# Fitting an antibody Fv to a leucine- and arginine-rich site on a DUF2924 protein

This site on a DUF2924 domain-containing protein from Alphaproteobacteria mixes greasy leucines with charged arginines and an aspartate. A binder has to cover the hydrophobic surface without stripping water from polar groups and leaving them unpaired. All structures and binding effects described here are computed predictions, with no laboratory measurement behind them.

Target: MAETLFHCDDALWQRFVALCRDRDETPGAVLRDLVRLEVKRNAARKAKSDEVIDERLLVRLRLLVAEALAEAESWSTLQAALRLRGLRFVASGGGLVLTDLATGKPLAKSSDVGPAYLALVRRFGAGFPGHPRPGLAAQALRPPAPPSDVRGSAGGQAR

Starting Fv: VH: EVQLVQSGAEVKKPGSSVKVSCKASGGSFKLHYVNWVRQAPGQGLEWMGGINTVLGITNYAQKFQGRVTITADESTSTAYMELSSLRSEDTAVYFCARGLINHPTVPDIWGQGTMVTVSS VL: QSVLTQPPSASGTPGLRVTISCSGSSSNIGSNDVNWYQHLPGTAPKLLIHSNNERPSGVPDRFSGSKSGTSASLAISGLQSEDEADYYCAAFLKSSTETVFGGGTKLTVL

A model of the two together, with the target as the first chain:
């Protein structure tokens, strides 16, 4: 239980007390509600500010990756363009993560800031160099199966 | 040619703060990552911290955590280092340095240095 | 109080070879790359070696670096009078995301 004192103009205080009486509430109850509302308002403002900062960072990363991709013809040229922007893709799980070049700390998945890994594999015609899961890239680059109505397929069925 | 130009020398009283600027000049130069390093008289080099100037992500030496603030303004190609609660031991030349493109935490291009004197 | 230990001074004879050591631990030199700086009085430091043994463009090939275990070494062959300077080793510690410098070695050319 906290107590505090504050100075208030007499005329203002009397109007406040009259309002409390009209609402059938004690001045203490009303003041506690006002404190509660201010704490809630401040928490909502902080939450919105944090959300805006996260959106700005994500938008910034998307723009930087898009600029690098516009310059890129290969994994090496993509990484070179990202490096000039202080960024680097690194293999992670079945995909890629964008990292801060300076510290190596992860910032976002490739799919959150641009194309997913396998889309980039198809674009560049190769897996990410040194990716621990080369089978994912190999499957994404596999040529389509020949049509079953090819002359050989009809002859094969005839035996 | 690319250069880093730092703000001029400062004389400060104990307990105050100092803010040193570091501006890139020449061409279409971007800072990328800026390191701050100081050298007190008769002492060696001491890394204070650095910043990814594109994203605003900072790293500080543990010794300076809570007293140093590093910021950057990408639009003006300028980085700043602010050191608060100054003591006489903070008398030093303060350098900024852009890191290598491929190894940003390795200082490569250095500013001319800013002498900060803290005297009572 | 640097975690990277260098001899406070070294000397060498013009035309000959000198080495400057940098000793650490498994948590710093043993786990991270080592860089070397030349610092002439009244100037900014100059990067000589990064990534243990790589020379930036413009650094003469008589400067070389090496690393073994928890120690690193800067070698200067064909020593010249203008090599008289302070030399620092440094490492970026990935675990703490901070750079540390050695205490420095004052090289005198006799």
């Amino acid at each position: 239980m906290a107590e505090t004192l504050f100075h208030c103009d007499d005329a203002l205080w009397q109007r406040f007390v009259a309002l409390c009486r009209d609402r059938d509430e004690t001045p203490g109850a009303v003041l506690r509600d006002l404190v509660r509302l201010e704490v809630k308002r401040n928490a909502a403002r902080k939450a919105k500010s944090d959300e805006v900062i996260d959106e700005r960072l994500l938008v910034r990363l998307r723009l930087l990756v898009a600029e690098a991709l516009a310059e890129a013809e290969s994994w090496s040229t993509l990484q070179a363009a990202l490096r000039l922007r202080g960024l680097r893709f690194v293999a992670s799980g079945g995909g890629l993560v964008l990292t801060d070049l300076a510290t190596g700390k992860p910032l976002a998945k490739s799919s959150d800031v641009g194309p997913a890994y396998l889309a980039l594999v198809r674009r560049f015609g190769a897996g990410f160099p040194g990716h621990p899961r080369p089978g994912l890239a190999a499957q994404a680059l596999r040529p389509p199966a020949p049509p079953s109505d090819v002359r050989g397929s009809a002859g094969g069925q005839a035996r | 040619e690319v250069q880093l130009v730092q703000s001029g020398a400062e004389v400060k009283k104990p307990g105050s703060s100092v803010k040193v600027s570091c501006k890139a000049s020449g061409g279409s130069f971007k800072l990328h990552y800026v390191n701050w390093v100081r050298q007190a008289p008769g002492q060696g080099l001491e890394w204070m911290g650095g910043i990814n100037t594109v994203l605003g992500i900072t790293n500080y030496a543990q010794k300076f955590q809570g007293r140093v603030t590093i910021t950057a303004d990408e639009s003006t190609s300028t980085a700043y280092m602010e050191l608060s609660s100054l003591r006489s031991e903070d008398t030093a030349v303060y350098f900024c340095a852009r890191g290598l493109i491929n190894h940003p935490t390795v200082p490569d291009i250095w500013g001319q240095g800013t002498m900060v004197t803290v005297s009572s | 109080q640097s975690v990277l230990t260098q001899p406070p001074s070294a000397s060498g004879t013009p035309g000959l070879r000198v080495t400057i050591s940098c000793s650490g631990s498994s948590s710093n030199i043993g786990s991270n790359d080592v860089n070397w700086y030349q610092h002439l009085p009244g100037t900014a430091p100059k990067l000589l070696i990064h990534s243990n043994n790589e020379r930036p463009s413009g650094v003469p090939d008589r400067f070389s670096g090496s690393k073994s275990g928890t120690s690193a070494s800067l070698a200067i062959s064909g020593l010249q009078s203008e090599d008289e300077a302070d030399y620092y080793c440094a490492a970026f510690l990935k675990s703490s995301t901070e750079t540390v410098f050695g205490g420095g070695t004052k090289l005198t050319v006799l």

Numbering runs sequentially along each chain, not by an antibody scheme. Binder residues are marked VH or VL, and all others belong to the target. Each mutant is compared with the baseline, meaning the best design up to that point.

## CDR-H3 at target Arg83

For the VH Asn102Gly mutant, the computed verdict is beneficial. The asparagine lies against Arg83 and hydrogen bonds to it, while glycine makes a hydrogen bond to the same residue through its backbone. Elsewhere, VH His32 loses its packing and hydrogen bond with Leu84, and VL Phe92 comes away from Thr103.

These losses do not explain a gain. Glycine can adopt backbone angles that other residues find costly, so it may let the loop meet Arg83 with less strain. The replacement joins the baseline.

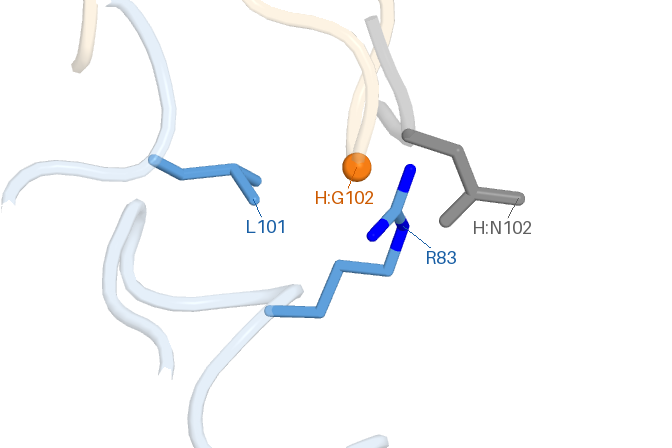
VH Asn102Gly near target Arg83 and Leu101, with the old side chain in gray, the new residue in orange and the target's residues in blue. These views use one predicted model apiece and draw its polar contacts as dashes; only those that persist from model to model count as bonds in the text.

## CDR-H2 between the leucines and Asp100

Carrying VH Val54Ile, the Fv is predicted to bind about as well as the baseline. Valine's backbone hydrogen bonds to Arg60, whereas isoleucine only grazes Arg60 and Leu64. The extra carbon seems to find nothing useful to fill, and valine stays.

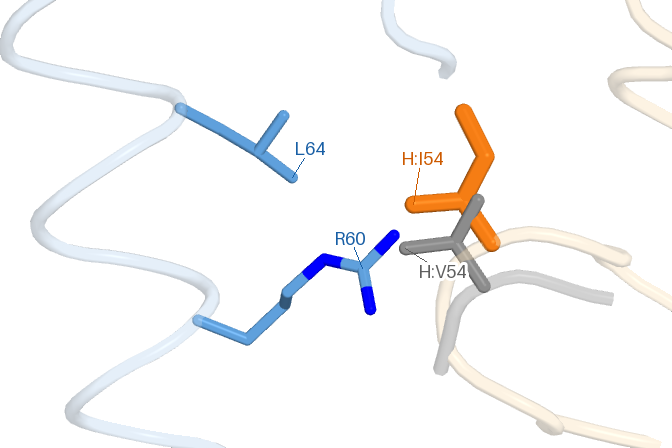
VH Val54Ile beside target Arg60 and Leu64.

The sequence containing VH Asn52Lys is expected to bind far more loosely. Asparagine hydrogen bonds to Asp100, and on paper lysine could turn that into a salt bridge. However, the mutant cannot be placed on the target with confidence. A long, charged side chain may fit poorly so close to the target's backbone, with Arg85 also nearby.

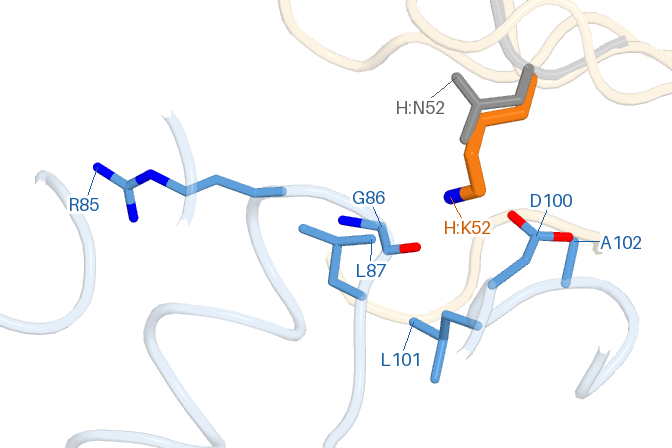
VH Asn52Lys laid onto the baseline pose, with target Arg85, Gly86, Leu87 and Asp100 among the residues drawn.

If VH Asn52Tyr is applied instead, predicted binding drops sharply. Again no reliable arrangement emerges, so there is no telling what becomes of the bond to Asp100. The phenol ring is plausibly too large for the space the amide occupies.

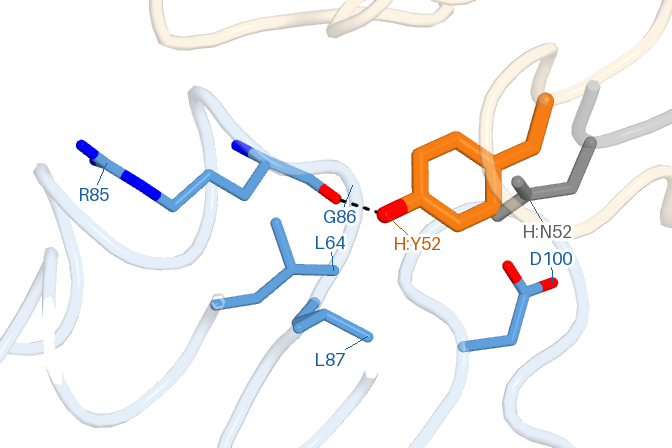
VH Asn52Tyr with target Leu64, Arg85, Gly86, Leu87 and Asp100.

Modelled binding by the VH Leu55Met mutant trails that of the baseline. Both side chains rest against Leu57 and Leu61 on a target helix, so the contacts alone do not separate them. Branched leucine may match this surface better, and the more flexible methionine generally pays more to be held still. Leucine is kept.

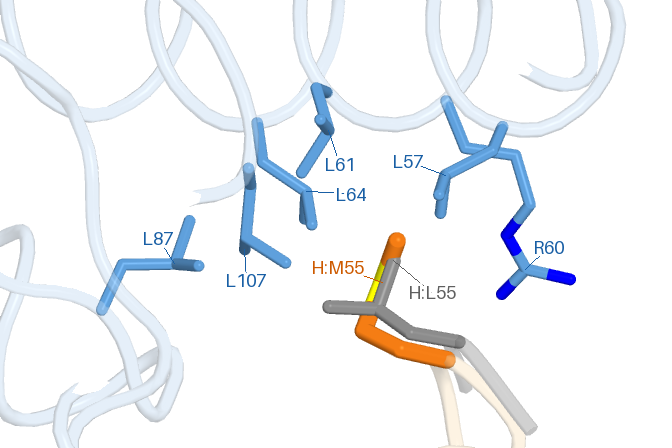
VH Leu55Met among target Leu57, Arg60, Leu61, Leu64, Leu87 and Leu107.

The prediction for VH Asn52His comes out favorable. The hydrogen bond to Asp100 gives way to one with the backbone of Arg85. Packing also appears elsewhere, between VH Leu55 and Arg60 and between VL Thr97 and Thr103.

Histidine is compact, polar and usually uncharged, which may let it fit where lysine and tyrosine apparently cannot. The added contacts suggest that the Fv also seats itself a little differently. Histidine is carried forward.

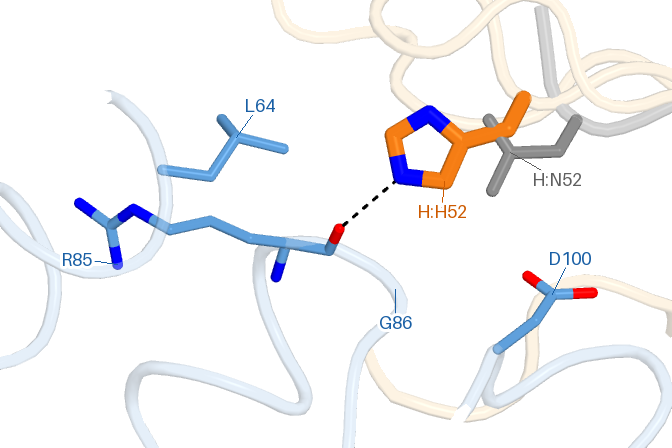
VH Asn52His with target Leu64, Arg85, Gly86 and Asp100.

## CDR-H1 at target Arg85

With VH His32Ile, the Fv is predicted to be a stronger binder than the baseline. This histidine touches Leu84 in the starting design but has no consistent partner in the current baseline. Isoleucine leans against Arg85.

An arginine carries a stretch of methylene groups below its charged tip, so it can make a good partner for an aliphatic side chain. That is a likely source of the gain, and the isoleucine enters the baseline.

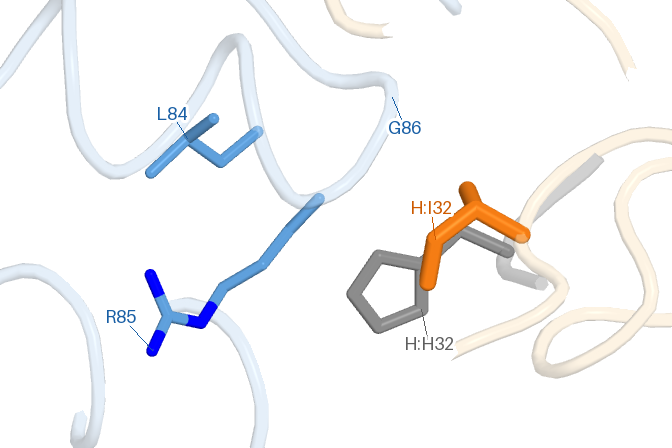
VH His32Ile next to target Leu84, Arg85 and Gly86.

## CDR-H2 along the target helix and loops

The sequence containing VH Leu55Phe binds much more loosely in the prediction. In this baseline the leucine nestles among Leu57, Arg60, Leu61 and Leu64, while the phenylalanine mutant has no dependable bound structure. Hydrophobicity alone appears insufficient, perhaps because a flat, rigid ring cannot follow the same contours.

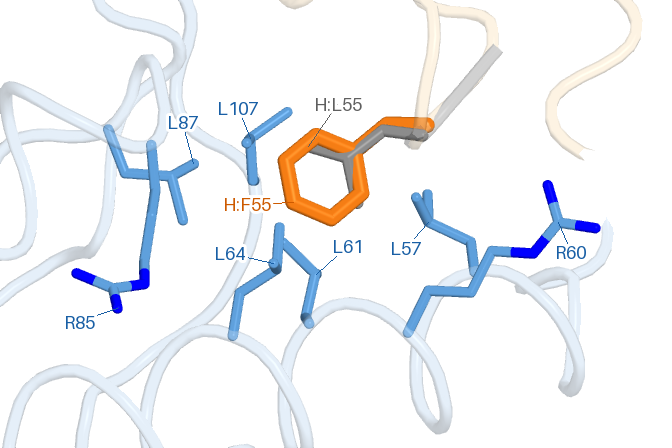
VH Leu55Phe laid onto the baseline pose, with target residues including Leu57, Arg60, Leu61 and Leu64.

If the replacement is VH Leu55Asn, binding is expected to fall steeply. Asparagine is close to leucine in size and branching, but it would bring a polar amide to a patch made mostly of leucines. The mutant's placement is uncertain, so the cost of burying that amide is an inference. Taken with phenylalanine, it suggests that this position needs both the shape and the nonpolar character of leucine.

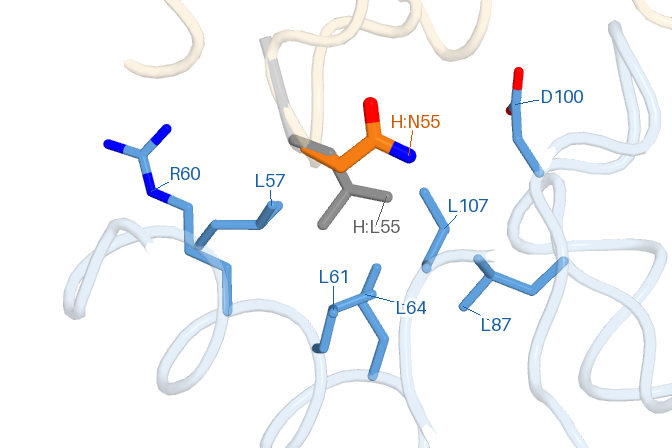
VH Leu55Asn laid onto the baseline pose, with target residues including Leu57, Arg60, Leu61, Leu64 and Asp100.

Computed binding by VH Val54Ile, now in the updated background, resembles that of the baseline. This time valine and isoleucine make the same contacts, a backbone hydrogen bond to Arg60 and packing against Leu64. Either β-branched residue seems able to do the job, and valine is retained.

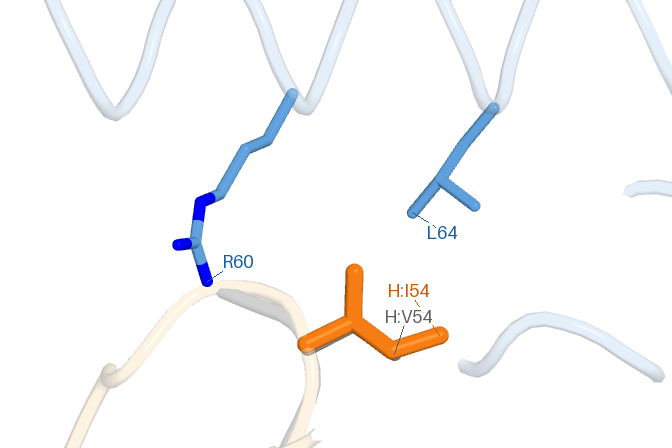
VH Val54Ile with target Arg60 and Leu64.

For VH Asn59Phe, the computed verdict is strongly detrimental. Asparagine touches Thr103, and phenylalanine reaches both Ala102 and Thr103. VH Tyr33 also gains packing on Gly86 and hydrogen bonds to the Gly86 backbone and to Asp100.

The richer set of contacts does not account for the result. The bulky nonpolar ring might force a strained fit or shield polar groups from water. The baseline keeps its asparagine.

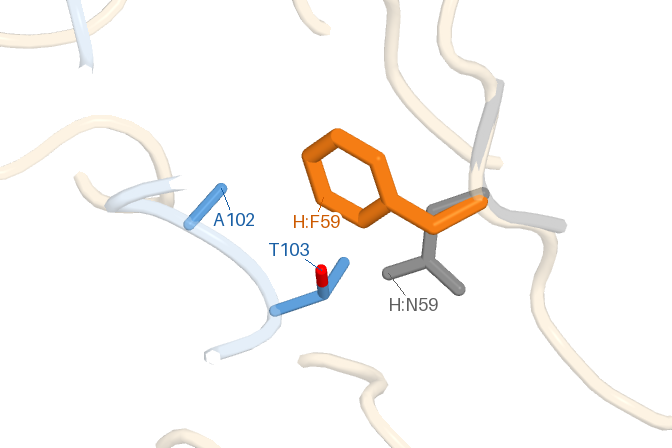
VH Asn59Phe by target Ala102 and Thr103, with the baseline Fv laid onto the mutant's pose.

Carrying VH His52Glu, the Fv is predicted to be a far weaker binder than the baseline. Histidine hydrogen bonds to the Arg85 backbone and sits against Gly86, whereas glutamate yields no trustworthy complex. A carboxylate cannot donate a hydrogen bond and could be repelled by Asp100. Since lysine also fares badly, the position seems to disfavor a flexible, charged side chain of either sign.

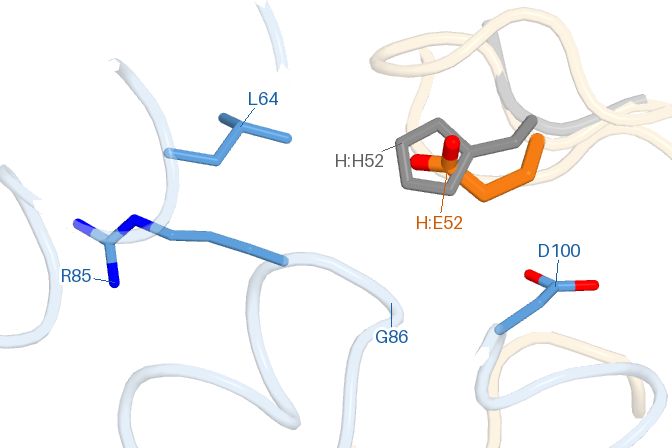
VH His52Glu laid onto the baseline pose, with target Leu64, Arg85, Gly86 and Asp100.

The sequence containing VH Asn59His is modelled to bind with about the same tightness. Histidine meets Thr103 just as asparagine does. A small polar ring is therefore tolerated, which points to size or hydrophobicity as the likely trouble with phenylalanine. The baseline is unchanged.

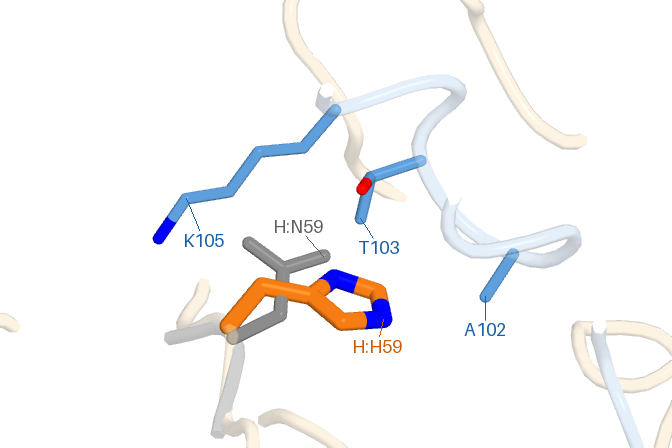
VH Asn59His near target Ala102, Thr103 and Lys105.

If VH Leu55Trp is applied, predicted binding goes down by a wide margin. Leucine's fit against Leu57, Arg60, Leu61 and Leu64 gives way to a complex too uncertain to interpret. The indole is probably too bulky for that stretch of helix, in line with the phenylalanine result, and leucine stays.

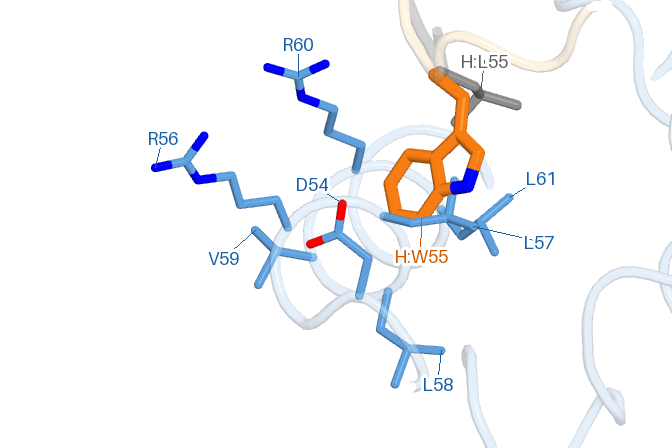
VH Leu55Trp laid onto the baseline pose, with target residues including Leu57, Arg60 and Leu61.

## The whole interface

The best design overall carries VH His32Ile, VH Asn52His and VH Asn102Gly, with VL unchanged. It is predicted to bind far better than the starting Fv, and its interface is modelled with confidence.

Final Fv: VH: EVQLVQSGAEVKKPGSSVKVSCKASGGSFKLIYVNWVRQAPGQGLEWMGGIHTVLGITNYAQKFQGRVTITADESTSTAYMELSSLRSEDTAVYFCARGLIGHPTVPDIWGQGTMVTVSS VL: QSVLTQPPSASGTPGLRVTISCSGSSSNIGSNDVNWYQHLPGTAPKLLIHSNNERPSGVPDRFSGSKSGTSASLAISGLQSEDEADYYCAAFLKSSTETVFGGGTKLTVL

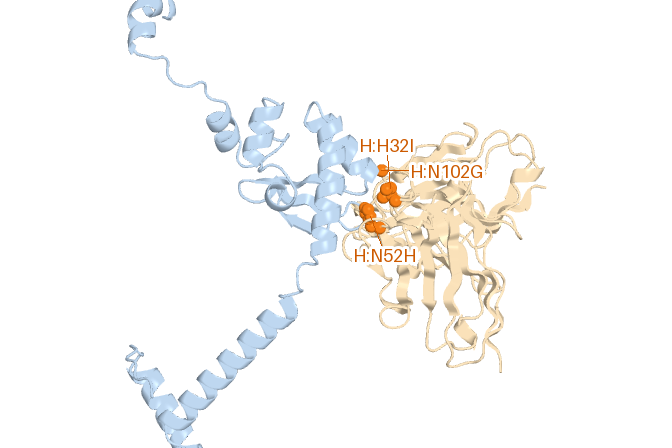
The final complex, with the target in pale blue, the Fv in pale orange and the side chains that differ from the start as orange spheres.

The predictions favor a closely fitted CDR-H2. VH position 55 prefers leucine against the helical patch of Leu57, Arg60, Leu61 and Leu64, while VH position 54 accepts valine or isoleucine. VH position 52 wants a compact hydrogen-bonding residue, with histidine at the Arg85 backbone ahead of asparagine at Asp100. VH position 59 takes asparagine or histidine beside Thr103. In the other VH loops, the predictions favor isoleucine at position 32 against Arg85 and glycine at position 102, whose backbone engages Arg83.

Several positions that were not varied complete the modelled interface. VH Tyr33, VH Pro104, VH Thr105, VL Phe92 and VL Thr97 cover the loop from Leu101 to Thr103, and VH Ile57 meets Leu107. VH Lys30 sits near the like charge of Arg85, a possible liability that remains untested.

The replacements to avoid, as predicted, are lysine, glutamate or tyrosine at VH position 52, phenylalanine at VH position 59, and large aromatics, asparagine or, less severely, methionine at VH position 55. Matching the local shape and polarity appears to matter more here than adding bulk or contacts.